# A nanobody against a HicB-like antitoxin, mutation by mutation

A phenylalanine on a strand sat at the heart of the binding site, touched by all three of the starting nanobody's binding loops (CDRs). It belonged to the target, a HicB-like antitoxin domain-containing protein from Polynucleobacter.

Target sequence: MIQYPATLMRDGDYILVTFKDVPEAITFGETEKDALEKAVEALETALSFYVEANKDFPRPSIMTSGEKMVCVLETNIYSIRQAQNSS

Starting nanobody: QVQLVESGGGLVQAGGSLKVSCAASGRTLSSYVMAWFRQAPGKEREFVSGIIIGSYTKYADSVKGRFTISRDNTKNTVSLQMDSLKPEDTAVYYCAASAREFTAGFREEFFDYWGQGTQVTVSS

Backbone model:
């Protein structure tokens, strides 16, 4: 299990979720809960490209005020690449 | 289903400006993540700029400070203002949209809908 701090910011009627350690992963939703639920998939998908490129996963930063931790499973990350390879 | 229609391409002298536009129709959710890619002759298609919702923007390093992506939320129209154009900006510019409510980078494989492209030619 790996955790990354998420930054949440409002853009009109939407909440954007970004990750300072994994800038590729960006999600959004109409509520904070909706955006964070999608953040797991975004983060797992972004990290799967690190696997494809034989890069180490970014080191998680220490959470700061206003951020929320999002947990991802390494097994899920690896299975994304395997599923795409079987198509 | 989403249809993308590009416009505004043409011939311009180096140092000049040009604006390309992309109109998206169909499901509004699938137009929330939109981007411009370009392909020069003999090269692979590359990311130029992207926008999420209305104000979150990203730019390729080669165009930062010269290109500005913008969006008209009422019309699902995305525009790319290209200033200080250089001959190396010559390419077919493609508008692309994702069916997803997230991105994991502005990689071609995340974009499900593509326009036909519009030619931009920058003469020296």
């Amino acid at each position: 299990m790996i955790q990354y701090p998420a930054t949440l910011m409002r853009d009109g009627d939407y909440i954007l979720v970004t990750f300072k350690d994994v800038p590729e992963a960006i999600t959004f939703g109409e509520t904070e809960k909706d955006a964070l639920e999608k953040a797991v998939e975004a983060l797992e998908t972004a990290l799967s490209f690190y696997v494809e490129a034989n890069k180490d996963f970014p080191r998680p930063s220490i959470m700061t005020s206003g951020e929320k931790m999002v947990c991802v499973l390494e097994t899920n990350i690896y299975s994304i690449r395997q599923a795409q390879n079987s198509s | 289903q989403v249809q993308l229609v590009e416009s505004g391409g043409g011939l311009v002298q180096a140092g000049g400006s040009l604006k390309v536009s992309c109109a998206a129709s169909g499901r509004t959710l699938s137009s929330y993540v939109m981007a411009w890619f370009r392909q020069a002759p003999g090269k692979e298609r590359e990311f130029v700029s992207g926008i999420i919702i209305g104000s979150y923007t990203k730019y390729a390093d080669s165009v930062k400070g010269r290109f500005t992506i913008s969006r008209d939320n009422t019309k699902n129209t995305v525009s790319l203002q290209m200033d200080s154009l250089k001959p190396e900006d010559t390419a077919v510019y493609y508008c692309a949209a994702s069916a997803r409510e997230f991105t994991a980078g502005f990689r071609e494989e995340f974009f499900d809908y593509w326009g036909q492209g519009t030619q931009v030619t920058v003469s020296s």

CDR1 and CDR2 covered the target's strands around that residue, F28, and its neighbour Y14, while CDR3 ran along target I26 and reached a helix bearing T45 and F49. Numbering is sequential along each chain and follows no antibody scheme.

The structures and binding effects here were computed and await testing by experiment. Each candidate was built on the best design so far, the incumbent, and compared with it.

## I53L + S55R

I53L + S55R, both in CDR2, left predicted binding about the same. Leucine covered target D11, Y14 and F28 as isoleucine had. Arginine lost serine's side-chain hydrogen bond to D11 but kept the backbone one, which may have sufficed. The starting design remained the incumbent.

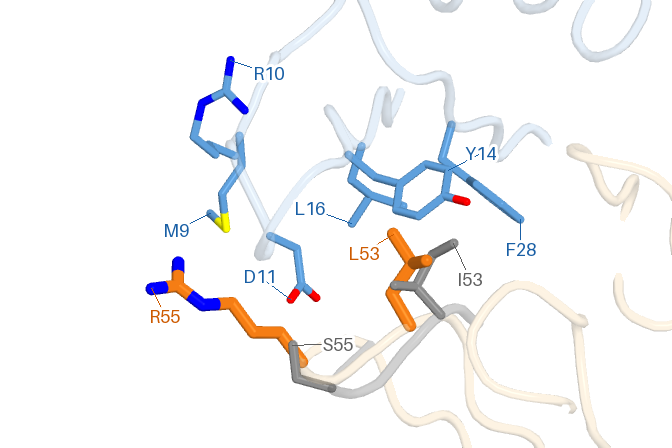
I53L + S55R, with old side chains in gray, new ones in orange, and target residues including D11, Y14 and F28 in blue. Only one of the repeated predictions is pictured each time, with dashes for its possible hydrogen bonds; the description keeps to bonds found in a majority of the models.

## Y32N + I52R

Y32N + I52R, in CDR1 and CDR2, was predicted to impair binding severely and was discarded. The original side chains had covered target Y14, I26 and F28, but the candidate could not be placed reliably. A charge on that nonpolar surface may have been costly, though neither mutation was tested alone.

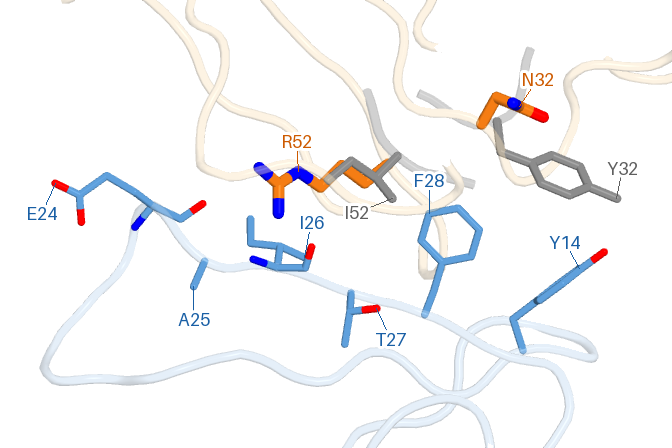
Y32N + I52R laid onto the earlier design's pose, near target Y14, I26 and F28.

## L29I

The predicted effect of L29I in CDR1 was neutral, so the incumbent stayed. Neither isomer touched the target consistently, which probably left little to gain or lose.

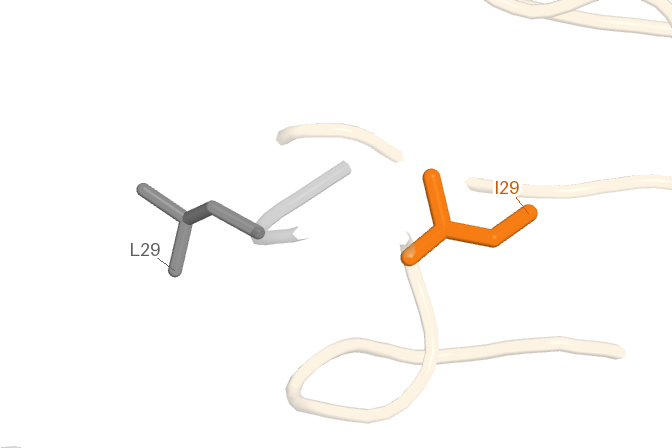
L29I, with the old binder laid onto the new pose and no target residue close enough to draw.

## S55R + A104M

S55R + A104M made little predicted difference and was not kept. In CDR3, methionine extended alanine's packing on target T45 and A46 to A42 and F49, while arginine hydrogen-bonded to the backbone of target R10. However, binder F102 and F110 lost contact with T45, so the added bulk may have displaced its neighbours.

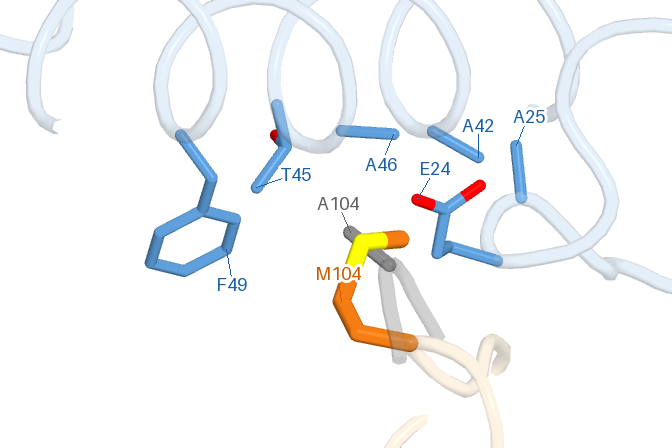
A104M beside target A42, T45, A46 and F49.

## Y32N + A104L

With Y32N + A104L, predicted binding was essentially unchanged, and the incumbent stood. Asparagine preserved tyrosine's contacts, including the hydrogen bond to target Y14, which cast suspicion on I52R in the earlier pair. Leucine reached target A25 and F49, but binder F102 lost target T45, perhaps offsetting the gain.

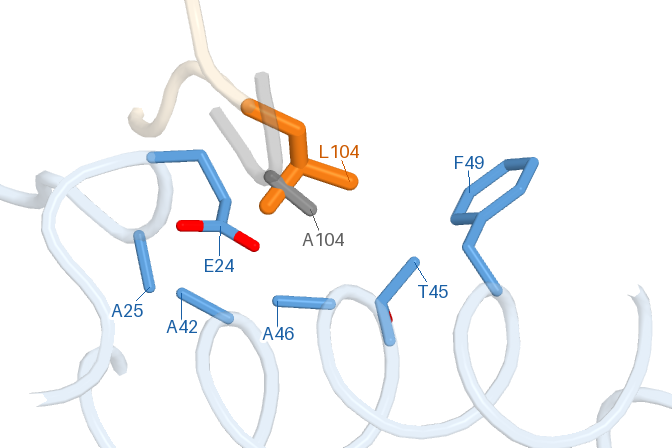
A104L among target A25, T45, A46 and F49.

## V33I + A104V

V33I + A104V was predicted to improve binding and became the incumbent. In CDR1, isoleucine lay against target F28 as valine had. Binder V104 added target E24 and F49 without costing its neighbours any contacts. A compact hydrophobic group plausibly suited this space, although either mutation could have supplied the benefit.

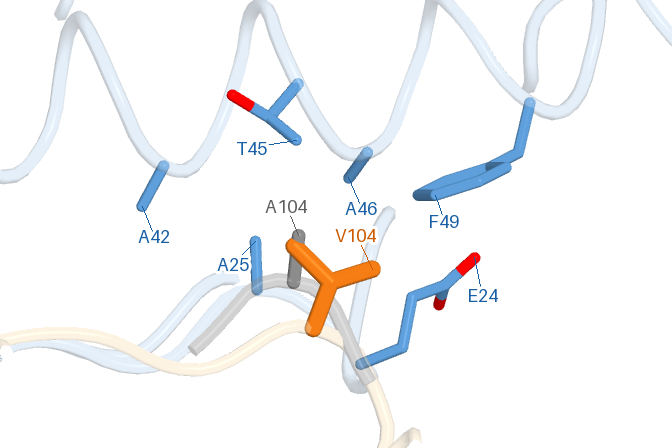
A104V with target E24, T45, A46 and F49.

## S31P + R107S

S31P + R107S had a negative predicted effect and was dropped. In the incumbent, S31 of CDR1 had rested on target Y14, and R107 of CDR3 on target F49. Neither replacement held a steady contact. Serine probably lacked the reach of arginine, whose long side chain can lie across an aromatic ring.

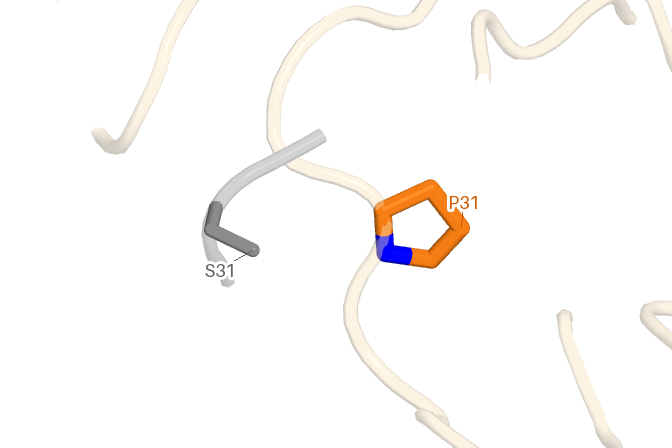
S31P, with the old binder laid onto the new pose and no target residue near enough to show.

## I33K + S55V

I33K + S55V was predicted to impair binding, leaving the incumbent in place. Lysine still touched target F28, but valine traded serine's hydrogen bonds to target D11 for packing on M9 and D11. Binder E101 also lost a backbone hydrogen bond with F28. New packing elsewhere apparently did not repay these losses.

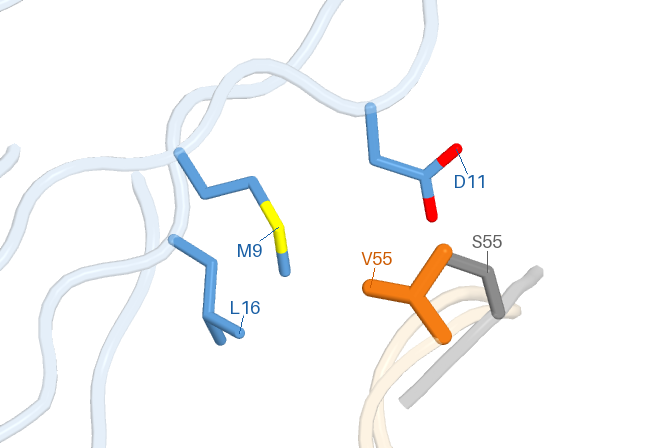
S55V near target M9, D11 and L16.

## S31D + S55G

For S31D + S55G, the predicted effect was negative, and neither mutation was kept. Aspartate lost the contact with target Y14, and glycine only grazed target D11. Binder I53 and G54 also let go of D11, suggesting that glycine's flexibility had loosened this part of CDR2.

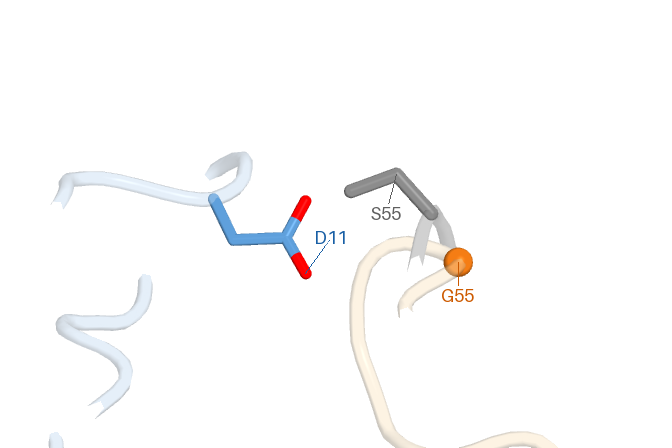
S55G beside target D11.

## I53N + V104R

I53N + V104R had a strongly negative predicted effect and was rejected. The old side chains had packed on the target's strands and helix, respectively. No dependable binding pose emerged, so no new contacts could explain the result, but losing hydrophobic packing at both sites was a plausible cause.

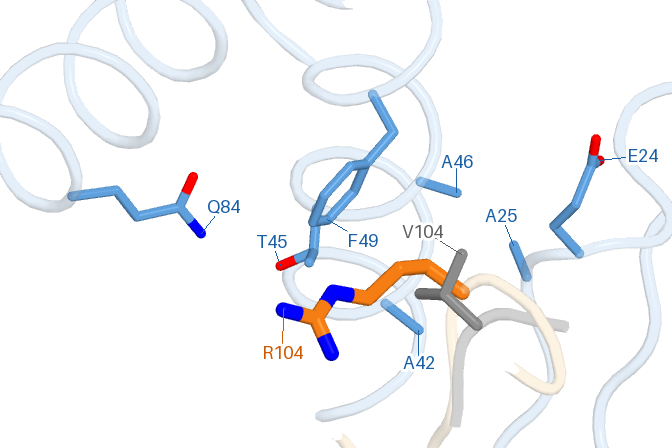
V104R with target E24, T45, A46 and F49.

## Y32V

Y32V had a positive predicted effect and was carried forward. In the incumbent, the tyrosine no longer hydrogen-bonded to target Y14 and merely brushed F28. Valine packed against both rings, as binder L29 now did, and binder I53 reached target L16. The smaller side chain seemed to let the loops settle onto the strands.

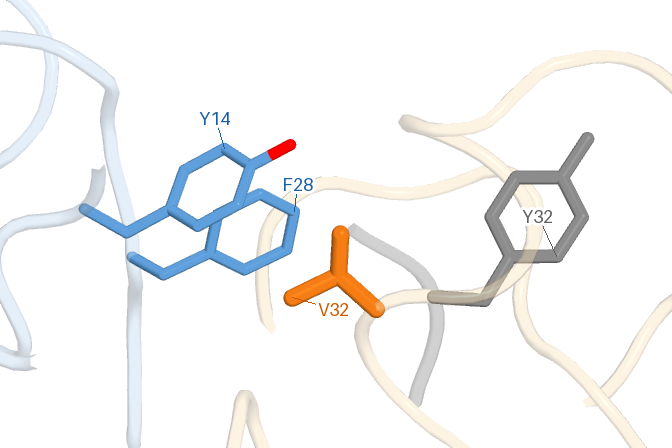
Y32V against target Y14 and F28.

## V32H + T103I

V32H + T103I was predicted to impair binding and was set aside. Histidine gained a hydrogen bond to target Y14, but the packing just acquired by binder L29 and I53 vanished. In CDR3, isoleucine kept threonine's backbone bond with target I26 yet no longer packed against it. Either loss could have outweighed the new bond.

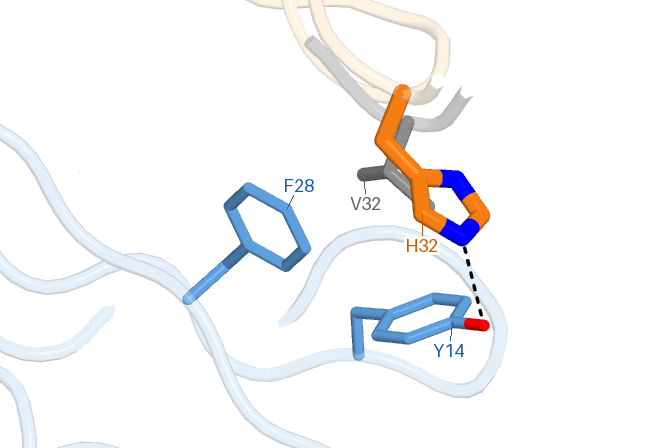
V32H next to target Y14 and F28.

## I52V + E101T

I52V + E101T was predicted to improve binding, and this candidate took over as incumbent. Valine kept target L16 and I26 but gave up F28. In CDR3, threonine preserved glutamate's backbone bond with target F28 and its packing on F28 and K38. These contacts did not explain the gain. Removing a negative charge, which had lain near target D34 in the starting design, may have helped.

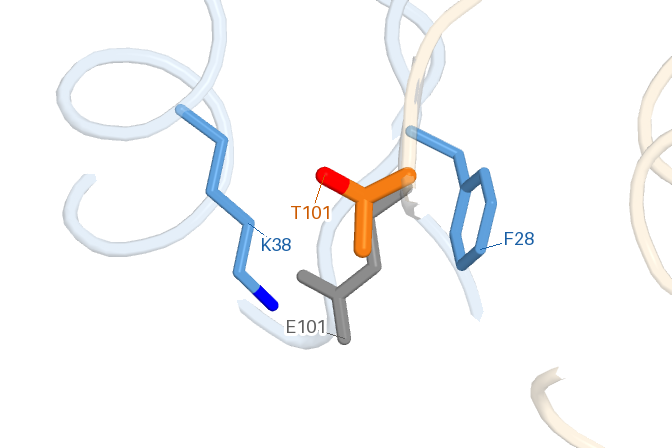
E101T beside target F28 and K38.

## I53R + V104N

The predicted effect of I53R + V104N was strongly negative, so the incumbent held. Arginine hydrogen-bonded to the backbone of target D11 but abandoned L16 and F28, while asparagine lost target E24 and T45. As with I53N + V104R, polar groups appeared to be poor substitutes for hydrophobic ones.

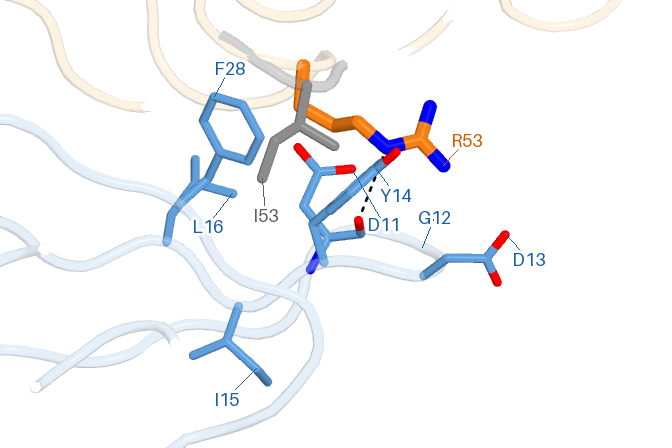
I53R among target D11, Y14, L16 and F28.

## F102R

F102R in CDR3 was predicted to impair binding greatly and was not adopted. Phenylalanine had nestled against target T27, E41, A42 and T45. Arginine formed a salt bridge with E41 but lost T45, and binder E109 left target F49. The charge pair apparently could not replace a ring packed between strand and helix.

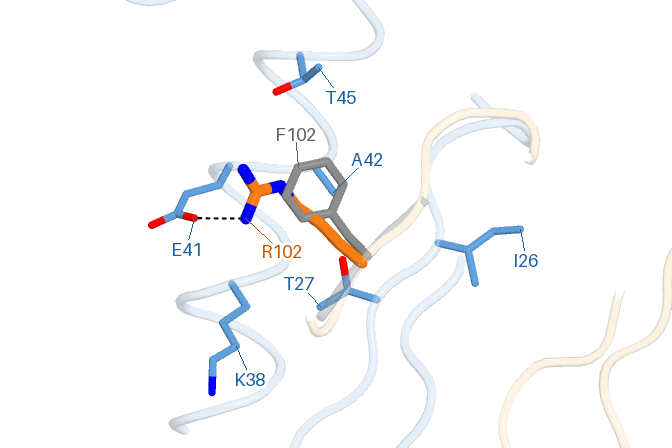
F102R with target T27, E41, A42 and T45.

## T101M + R107V

T101M + R107V had a negative predicted effect and went no further. Methionine retained the contacts with target F28 and K38, and valine still met target F49. Binder E109 lost F49 while binder L29 regained F28, so the contacts offered no clear explanation.

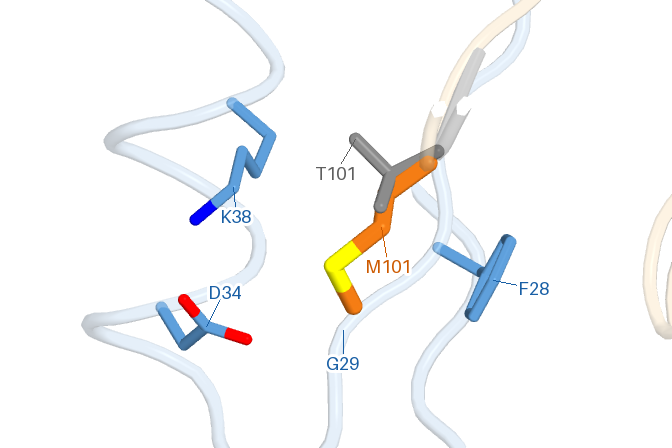
T101M near target F28, D34 and K38.

## V52T + I53V

V52T + I53V was predicted to impair binding sharply, and the incumbent was retained. Threonine lost target L16 and scarcely reached I26, while valine lost target D11 and L16. Binder L29 and Y56 also shed contacts. Together, these modest changes in polarity and length seemed to leave the strands poorly covered.

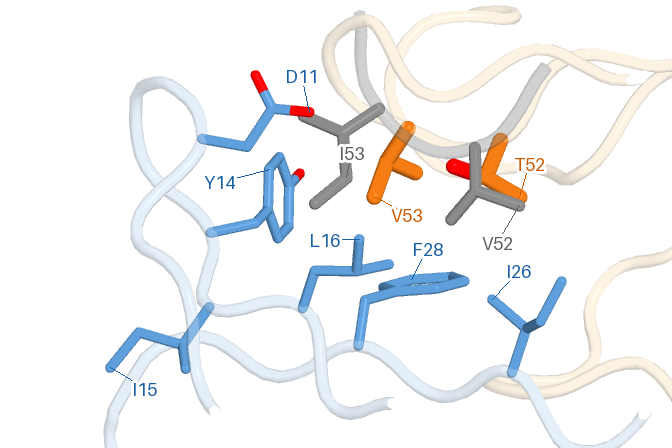
V52T + I53V over target D11, Y14, L16, I26 and F28.

## T103R

For T103R, the predicted effect was strongly negative, and threonine stayed. Arginine kept both the backbone bond and the packing with target I26. Yet binder F102, V104 and F110 lost target T27, E24 and T45, respectively. Although binder T101 gained a backbone hydrogen bond to T27, the long side chain may have unsettled CDR3.

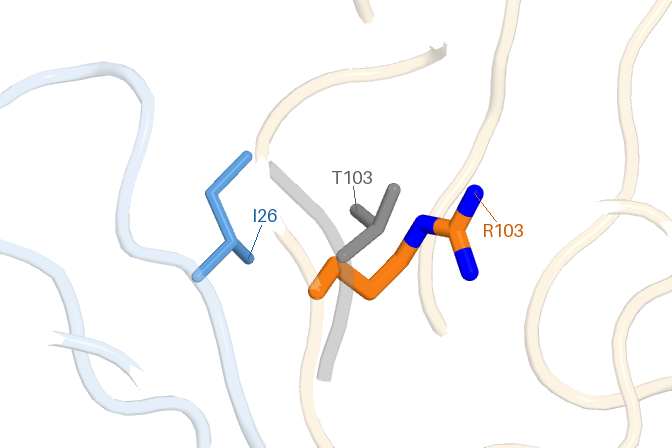
T103R beside target I26.

## Y32V + V33I + I52V + E101T + A104V

The best design overall carried these five mutations and was predicted to bind far better than the start, with a confidently modelled interface.

Final nanobody: QVQLVESGGGLVQAGGSLKVSCAASGRTLSSVIMAWFRQAPGKEREFVSGIVIGSYTKYADSVKGRFTISRDNTKNTVSLQMDSLKPEDTAVYYCAASARTFTVGFREEFFDYWGQGTQVTVSS

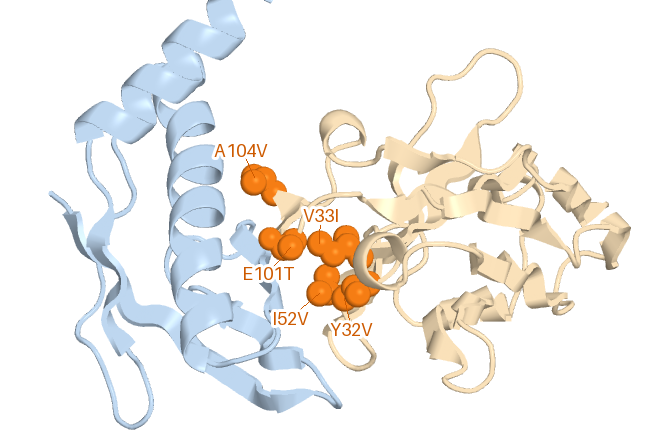
The final complex, with the target in pale blue, the binder in pale orange and the side chains that differ from the start as orange spheres.

## What this target wants from a binder

Over target Y14, L16, I26 and F28, the predictions favored aliphatic side chains, with binder V32, I33, V52 and I53 the best combination found. Only valine at 32 showed its benefit in isolation. At target D11, they favored keeping the backbone hydrogen bond from binder position 55, as serine and arginine did.

In CDR3, the favored design paired the backbones of T101, T103 and G105 with target F28, I26 and E24. It met the helix with an aromatic F102 and a compact, hydrophobic V104, while R107, E109 and F110 gathered around target F49.

The predictions argued against arginine at binder positions 102 and 103. Less directly, because these mutations came in pairs, they disfavored polar or charged groups at 52, 53 and 104, and shorter side chains at 107. Overall, they favored close packing and intact backbone pairing over a new hydrogen bond or salt bridge gained at their expense.